# Side-chain replacements in a minibinder against an Actinomadura ATP-binding protein

The target was an ATP-binding protein from Actinomadura.

Target sequence: MVEMLPLVAEVGSVAVGRRWLRDVLEPEFGEGHPKVDDTLQALSEVLTNAVLYGTGRHVRVTCTVDGDGAEVAVHNDGRAGGMRPQRQNAAPDAEGGRGLDLVAAFSDQWGIKLIPPDEVKVWFRVRFA

Starting binder, 68 residues: MRLFKVVEKDDIEVVPVGPKFDPDALRKVYRIVKSVKAKGLSHEEMAEEIYKNLKEEFGDLVTLINLN

Predicted starting complex, target first:
């Protein structure tokens, strides 16, 4: 099963992506599943980075559910249309992030892929079993 | 210590080897990839530039794997 959500590359879209991903994962793995919240937090980190450091006007979030796991990815367009995304004044605050807590939430791997001509994909995998 | 692996094919992929997801490492890798992509380099040039920046950031824990 593959689900996709297109978003505008702006800070407000992070909350939209989290709600969307919850609606994708909870039917598959159980309402209130503890790893769902951890997965949403990881998406927040990836999506925030895409909004603040990406060059496109849009991002896409994908979730591929396969067995007892899922791959979540964020795709930046990297659009070179002469303008960068609007500068965000909200400071990205990763200070309070607990890297060890997020590491404990992931059972597999993560990566970044440059897909020609201009797409950047950031992905991570979680197992819910 | 972490080992990062750059795989060259039709795409360029940076895959951490070692401990699980680390948000600080992700931000650093994403920043490096974005910076290199903005230079408009060829695939081979991008792979070399990404490797150089990763090695500068993470030291001897980074290696480049040739797929030929």
């Amino acid at each position: 099963m593959v689900e996709m959500l297109p978003l505008v590359a702006e800070v407000g879209s992070v909350a939209v992506g989290r709600r969307w991903l919850r609606d994708v994962l909870e039917p598959e793995f159980g309402e209130g599943h503890p790893k769902v919240d951890d997965t949403l937090q990881a998406l927040s980190e990836v999506l925030t980075n895409a909004v603040l450091y990406g060059t496109g006007r849009h991002v896409r979030v994908t979730c591929t559910v396969d067995g007892d796991g899922a791959e979540v990815a964020v795709h930046n367009d990297g659009r070179a249309g002469g303008m960068r995304p609007q500068r965000q004044n909200a400071a990205p605050d990763a200070e309070g992030g607990r890297g060890l807590d997020l590491v404990a939430a992931f059972s597999d791997q993560w990566g970044i892929k440059l897909i020609p001509p201009d797409e950047v994909k950031v992905w991570f995998r979680v197992r819910f079993a | 210590m972490r080992l990062f692996k750059v795989v060259e094919k039709d795409d360029i992929e940076v895959v951490p080897v070692g401990p699980k997801f680390d948000p600080d490492a992700l931000r650093k890798v994403y920043r490096i990839v974005k910076s290199v992509k903005a230079k408009g380099l060829s695939h081979e040039e991008m792979a070399e530039e990404i490797y150089k920046n990763l090695k500068e950031e993470f030291g001897d824990l980074v290696t480049l794997i040739n797929l030929n």

All structures and binding outcomes below were computed, and none was measured.

## Helix 1 and its neighbours

Round 1 made the replacement Asp22Glu in the loop before the binder's helix 1, where the aspartate grazed target Trp110. For this variant, predicted binding improved greatly, and it became the working design. Glu22 held no steady contact, but the pose shifted. Binder Val15 now met target Trp123, Ala25 met target Trp110 and Leu26 met target Val103, while binder Phe21 and Tyr30 gave up some contacts. The benefit probably came from this reseating.

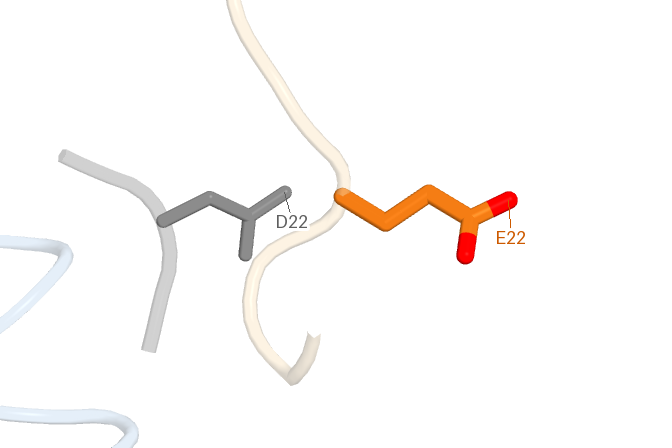
Asp22Glu, with the old side chain in gray and the new in orange; target residues, blue in the close-ups, are too distant to appear here. These views use one predicted model apiece and draw its polar contacts as dashes; only those that persist from model to model count as bonds in the text.

Round 2 combined Asp10Thr/Lys34Gln. Loop residue Asp10 brushed target Pro116, and Lys34, in helix 1, lay against target Tyr53 and hydrogen-bonded to its backbone. Predicted binding was about equivalent to that of the working design, which was retained. Thr10 remained marginal and Gln34 moved to target Ala91. Binder Tyr30 picked up target Tyr53 and Met46 picked up target Leu114, possibly offsetting the lost bond.

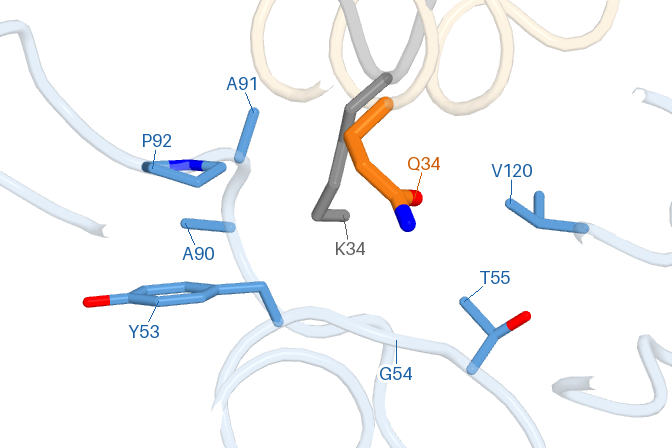
Lys34Gln beside target Tyr53, Thr55 and Ala91.

Round 3 introduced Val33Ala/Lys37Arg in helix 1. Val33 sat against target Ile112 and Leu114, while Lys37 touched target Val120 and formed a salt bridge with target Asp118. Were the binder to take on this pair, the predicted result would be a large loss of binding. No reliable pose emerged. Alanine may have left a hydrophobic gap, or the broader arginine head may have fitted poorly despite keeping the charge.

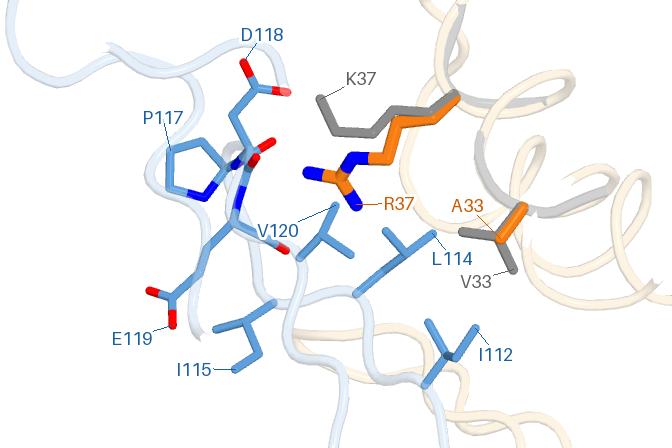
Val33Ala/Lys37Arg near target Ile112, Leu114, Asp118 and Val120.

Round 4 tried Val14His/Leu26Tyr/His43Tyr. Val14, in strand 2, shared a backbone hydrogen bond with target Ile112, and His43, in helix 2, touched target Pro116. Leu26, in helix 1, nestled among target Leu100, Val103, Ala104, Trp110 and Ile112. Carrying these replacements, the binder was predicted to be far weaker than the working design. It could not be placed with confidence. Tyrosine may have crowded the leucine's nonpolar pocket, although either other change could have contributed.

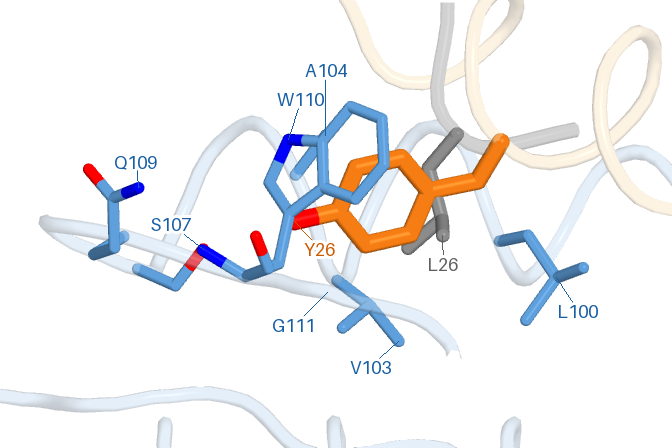
Leu26Tyr among target Leu100, Val103, Ala104 and Trp110.

## Strand 2 and the loop leading into it

Round 5 made the single replacement Glu13Tyr in strand 2. The glutamate lay along target Lys113 and hydrogen-bonded to target Trp123. The variant showed sharply reduced binding in the prediction. Tyr13 only skimmed target Lys113 and Leu114, and the pose moved, undoing the three contacts gained in round 1 despite new ones from binder Phe21 and Pro23. Glutamate, which can accept a bond from the tryptophan while sitting beside a positive lysine, appeared to hold the strand in place.

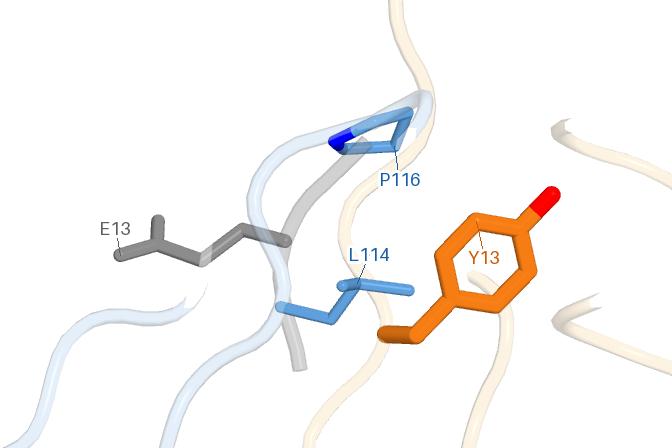
Glu13Tyr near target Leu114 and Pro116.

Round 6 combined Asp11Asn/Ile12Val/Pro16Asp/Ala25Lys. Loop residue Asp11 formed a salt bridge with target Lys113, and Ile12 paired with target Leu114 through both backbone and side chain. Pro16, in strand 2, and Ala25, in helix 1, rested on target Trp110. If tested, this variant would be expected to fall far behind the working design. Asn11 turned to target Ile115 and Pro116, Val12 and Asp16 kept their predecessors' partners, and Lys25 had none. The pose shifted and binder Glu13 lost its hydrogen bond. Placing charges where two nonpolar residues had covered the tryptophan was a plausible cause.

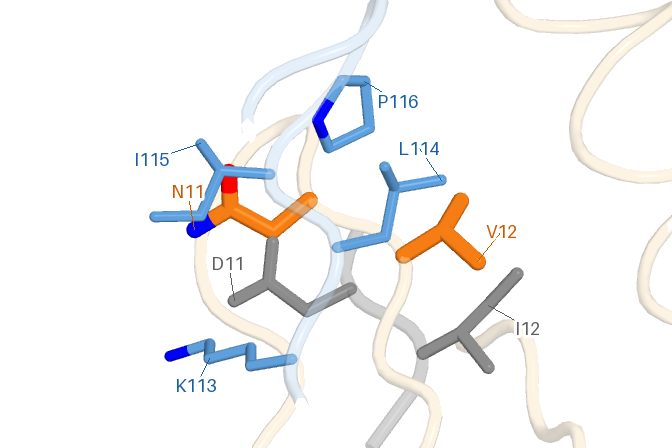
Asp11Asn/Ile12Val alongside target Lys113, Leu114, Ile115 and Pro116.

Round 7 introduced Asp11Ser/Asp24Ser. Asp11 still held its salt bridge to target Lys113, and Asp24, in helix 1, lay just within reach of target Asp101. For this variant, modelled binding improved, and both serines entered the working design. Ser11 touched target Lys113 and Ile115, Ser24 stayed peripheral, and binder Pro23 settled against target Asp101 and Ala105. The salt bridge was evidently dispensable in this pairing. Removing a negative charge near target Asp101 may have let the helix approach more closely.

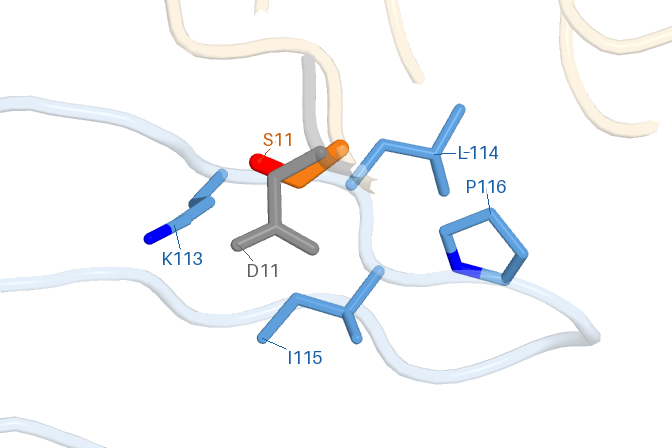
Asp11Ser next to target Lys113 and Ile115.

## Helix 2 and the rim of the interface

Round 8 tried Lys34Arg/His43Leu/Met46Lys/Leu61Glu. Lys34 touched target Tyr53 and Ala91 and bonded to the tyrosine's backbone. In helix 2, His43 by now only grazed target Pro116 and Met46 lay on target Leu114, while loop residue Leu61 had no steady partner. Against the working design, predicted binding was stronger, and all four were carried forward. Arg34 preserved the bond to target Tyr53 and Leu43 packed against target Pro116, although Lys46 drew away from target Leu114 and binder Arg27 left target Arg98. A nonpolar leucine against the proline ring may have helped, but its effect was not isolated.

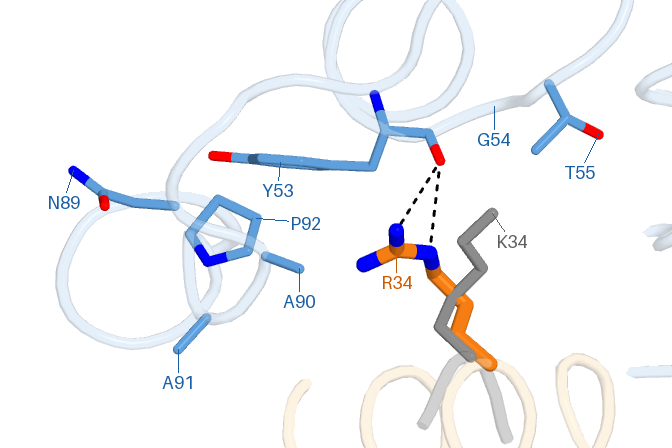
Lys34Arg near target Tyr53, Thr55 and Ala91.

Round 9 combined Ser35Glu/Asn53Asp/Thr63Glu, in the binder's helix 1, helix 2 and strand 3 respectively. None of the old residues had a lasting target contact. Adopting them was predicted to improve binding, and the variant became the working design. The new acidic side chains also stayed off the target. Elsewhere, binder Lys20 and Lys37 gained hydrogen bonds to the backbones of target Ala104 and Asp118 respectively, and Arg27 returned to target Arg98. The effect seemed indirect, and the contacts did not reveal its cause.

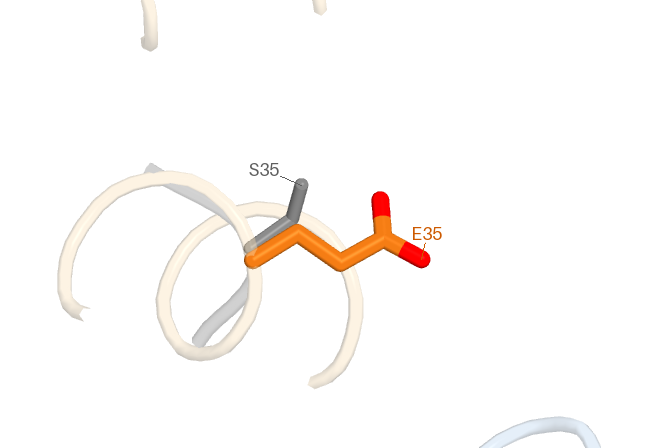
Ser35Glu, with no target residue near enough to be drawn.

## The helix 1 face and the residues around target Trp110

Round 10 introduced Pro16Met/Arg34Pro. Pro16 rested on target Trp110 and Arg34 on target Tyr53. Carrying the pair, the binder was expected to be much weaker than the working design. No dependable pose was found. Proline lacks the backbone NH that a helix needs and may have distorted helix 1, while methionine gave up the rigid ring at position 16.

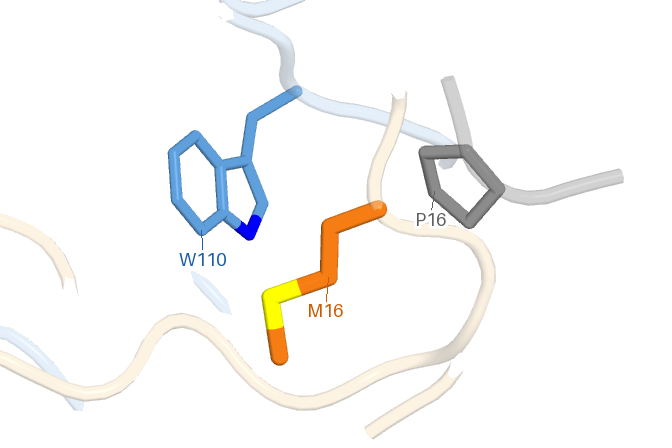
Pro16Met beside target Trp110.

Round 11 tried Lys20Leu/Pro23Glu/Tyr30Trp/Arg34Met. Loop residue Lys20 hydrogen-bonded to the backbone of target Ala104, Ala105 and Ser107. Pro23 touched target Asp101 and Ala105, and Arg34 touched target Tyr53. Tyr30 lay among target Asn49, Gly96, Leu100, Ile112 and Val122. The variant showed greatly reduced binding in the model. Leu20 moved to target Trp110, Glu23 made only glancing contact, and Met34 went to target Val120. Trp30 gained target Tyr53 but lost target Gly96 and Val122. Leucine's side chain could not replace the lysine's hydrogen bonds, and Glu23 was probably repelled by target Asp101.

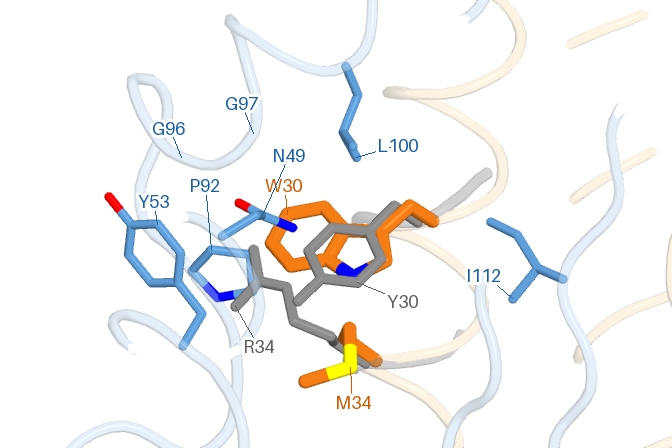
Tyr30Trp/Arg34Met near target Asn49, Tyr53, Leu100 and Ile112.

Round 12 combined Leu26Ala/Val29Ile/Tyr30Arg/Lys37Leu along helix 1. Leu26 and Tyr30 filled their pockets, and Val29 touched target Trp110 and Ile112. Lys37 lay on target Leu114 and Val120 and hydrogen-bonded to target Thr55 and the Asp118 backbone. In a test, this variant would be expected to trail the working design by a wide margin. Ala26, Ile29 and Arg30 all lost target Ile112, though Arg30 bonded to the backbone of target Gly96. Leu37 kept only target Leu114. Thinner hydrophobic packing and the missing lysine bonds probably outweighed the scattered gains.

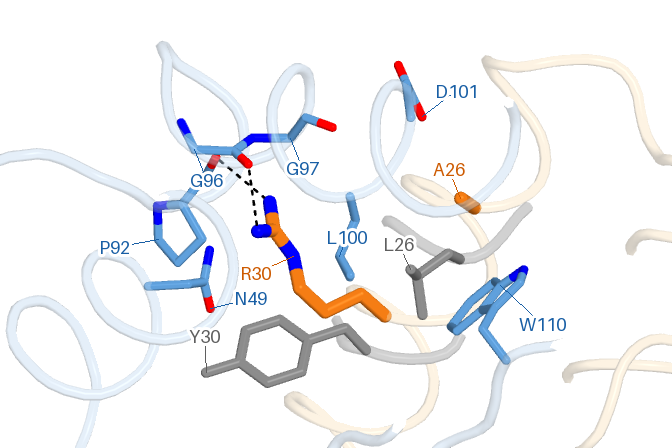
Leu26Ala/Tyr30Arg near target Asn49, Gly96, Leu100 and Trp110.

Round 13 introduced Pro23Ala/Leu26Asn/Arg27Lys/Arg34Ile. Pro23 sat on target Asp101 and Ala105, Leu26 in its pocket, and Arg34 on target Tyr53. Arg27 formed salt bridges with target Glu95 and Asp101, despite the like charge of target Arg98 nearby. For this variant, predicted binding deteriorated severely, and the pose was uncertain. Burying a polar asparagine in the leucine's site was a likely cost, and lysine may have bridged the two acids less well than arginine.

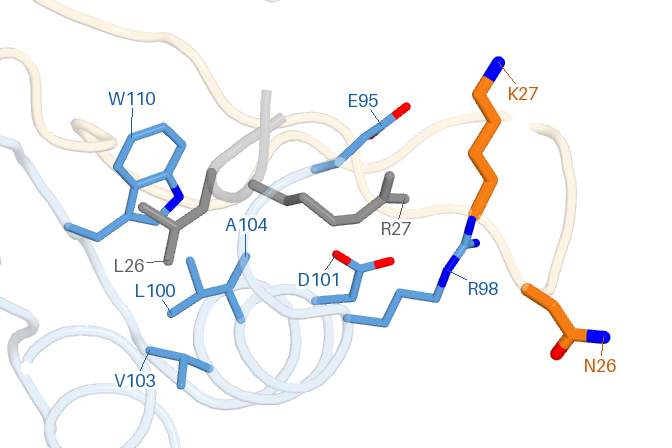
Leu26Asn/Arg27Lys among target Glu95, Leu100, Asp101 and Trp110.

Round 14 tried Lys20Val/Arg27Asn/Tyr30His/Ile50Trp. Lys20 bonded to the target backbone, Arg27 paired with target Glu95 and Asp101, and Tyr30 covered target Leu100 and Ile112. Ile50, in helix 2, scarcely reached target Leu114. Compared with the working design, computed binding was far weaker, with no convincing pose. Two positive polar anchors and part of the aromatic surface disappeared together, and the bulky tryptophan may also have strained the binder's fold.

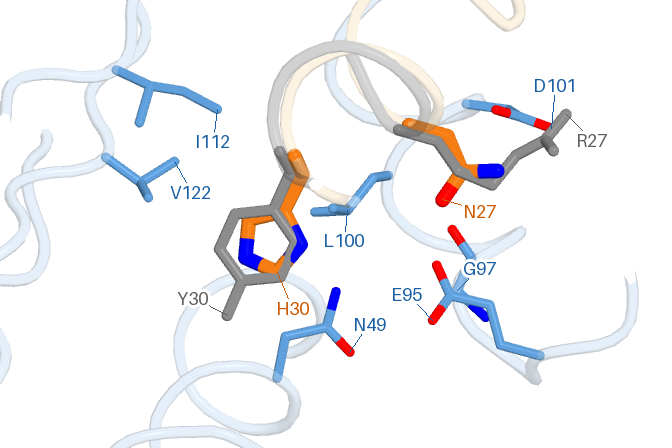
Arg27Asn/Tyr30His near target Asn49, Glu95, Leu100 and Asp101.

Round 15 combined Phe4Tyr/Ser24Asp/Arg34Asp/Leu43Ile. Phe4, in strand 1, touched target Trp110, Ser24 grazed target Asp101, Arg34 lay on target Tyr53 and Leu43 on target Pro116. The predicted result of taking these on was a large loss of binding. Tyr4, Asp24 and Ile43 kept the same partners, but Asp34 left the tyrosine and only brushed target Ala90 and Pro92. Binder Tyr30 gained a bond to target Asn49, whereas Lys20 lost its bonds to the target backbone. Added negative charge facing target Glu95 and Asp101 may have unsettled the helix, in keeping with round 7.

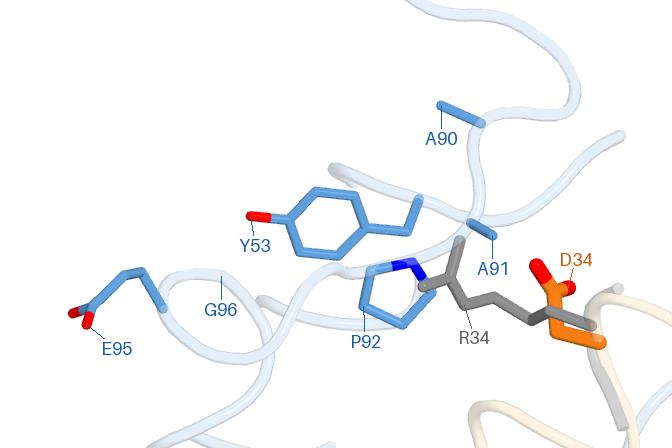
Arg34Asp near target Tyr53, Ala90, Pro92 and Glu95.

Round 16 introduced Ser11Asp/Pro16Gly/Arg34Ile. Ser11 touched target Lys113 and Ile115, Pro16 target Trp110, and Arg34 target Tyr53. With these replacements, the binder was predicted to be far weaker than the working design, and no trustworthy pose was obtained. Earlier working designs had accommodated Asp11, so suspicion fell more on flexible glycine in strand 2 and on branched isoleucine, which lacks arginine's reach.

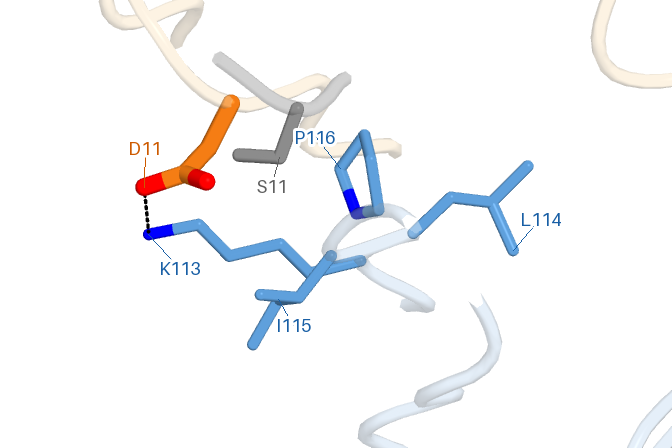
Ser11Asp beside target Lys113, Ile115 and Pro116.

## What the predictions favored at this interface

The best design was that of round 9, which combined the replacements from rounds 1, 7, 8 and 9. It had a confidently modelled interface and was predicted to bind far better than the starting binder.

Final sequence: MRLFKVVEKDSIEVVPVGPKFEPSALRKVYRIVREVKAKGLSLEEKAEEIYKDLKEEFGDEVELINLN

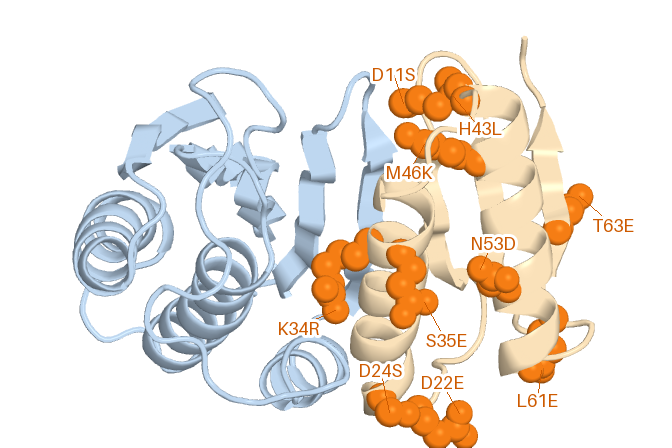
The final complex, with the target in pale blue, the binder in pale orange and side chains that differ from the start as orange spheres.

The predictions favored a binder that paired a strand with the target and laid a helix across the adjoining hydrophobic surface. Binder Ile12 and Val14 supplied backbone bonds to target Leu114 and Ile112. Glu13, bonded to target Trp123, was the one retained side chain whose importance a single replacement supported, so the other preferences were inferred from combinations.

The centre called for nonpolar side chains of matching size: leucine at binder position 26, tyrosine at 30, valines at 29 and 33, and compact Pro16 and Ala25 over target Trp110. The rim favored long, positive side chains, with binder Lys20 at the backbone around target Ala104, Arg27 between target Glu95 and Asp101, and Lys37 at target Thr55 and Asp118. Arginine or lysine suited position 34, where glutamine was also tolerated. Binder Glu22, Ser11, Ser24 and Leu43 accompanied predicted gains, as did acidic residues away from the interface.

The predictions argued against resizing or polarizing Leu26 and Tyr30, replacing Pro16, putting tyrosine at 13 or proline at 34, removing the rim's positive anchors, and turning acidic side chains toward target Asp101.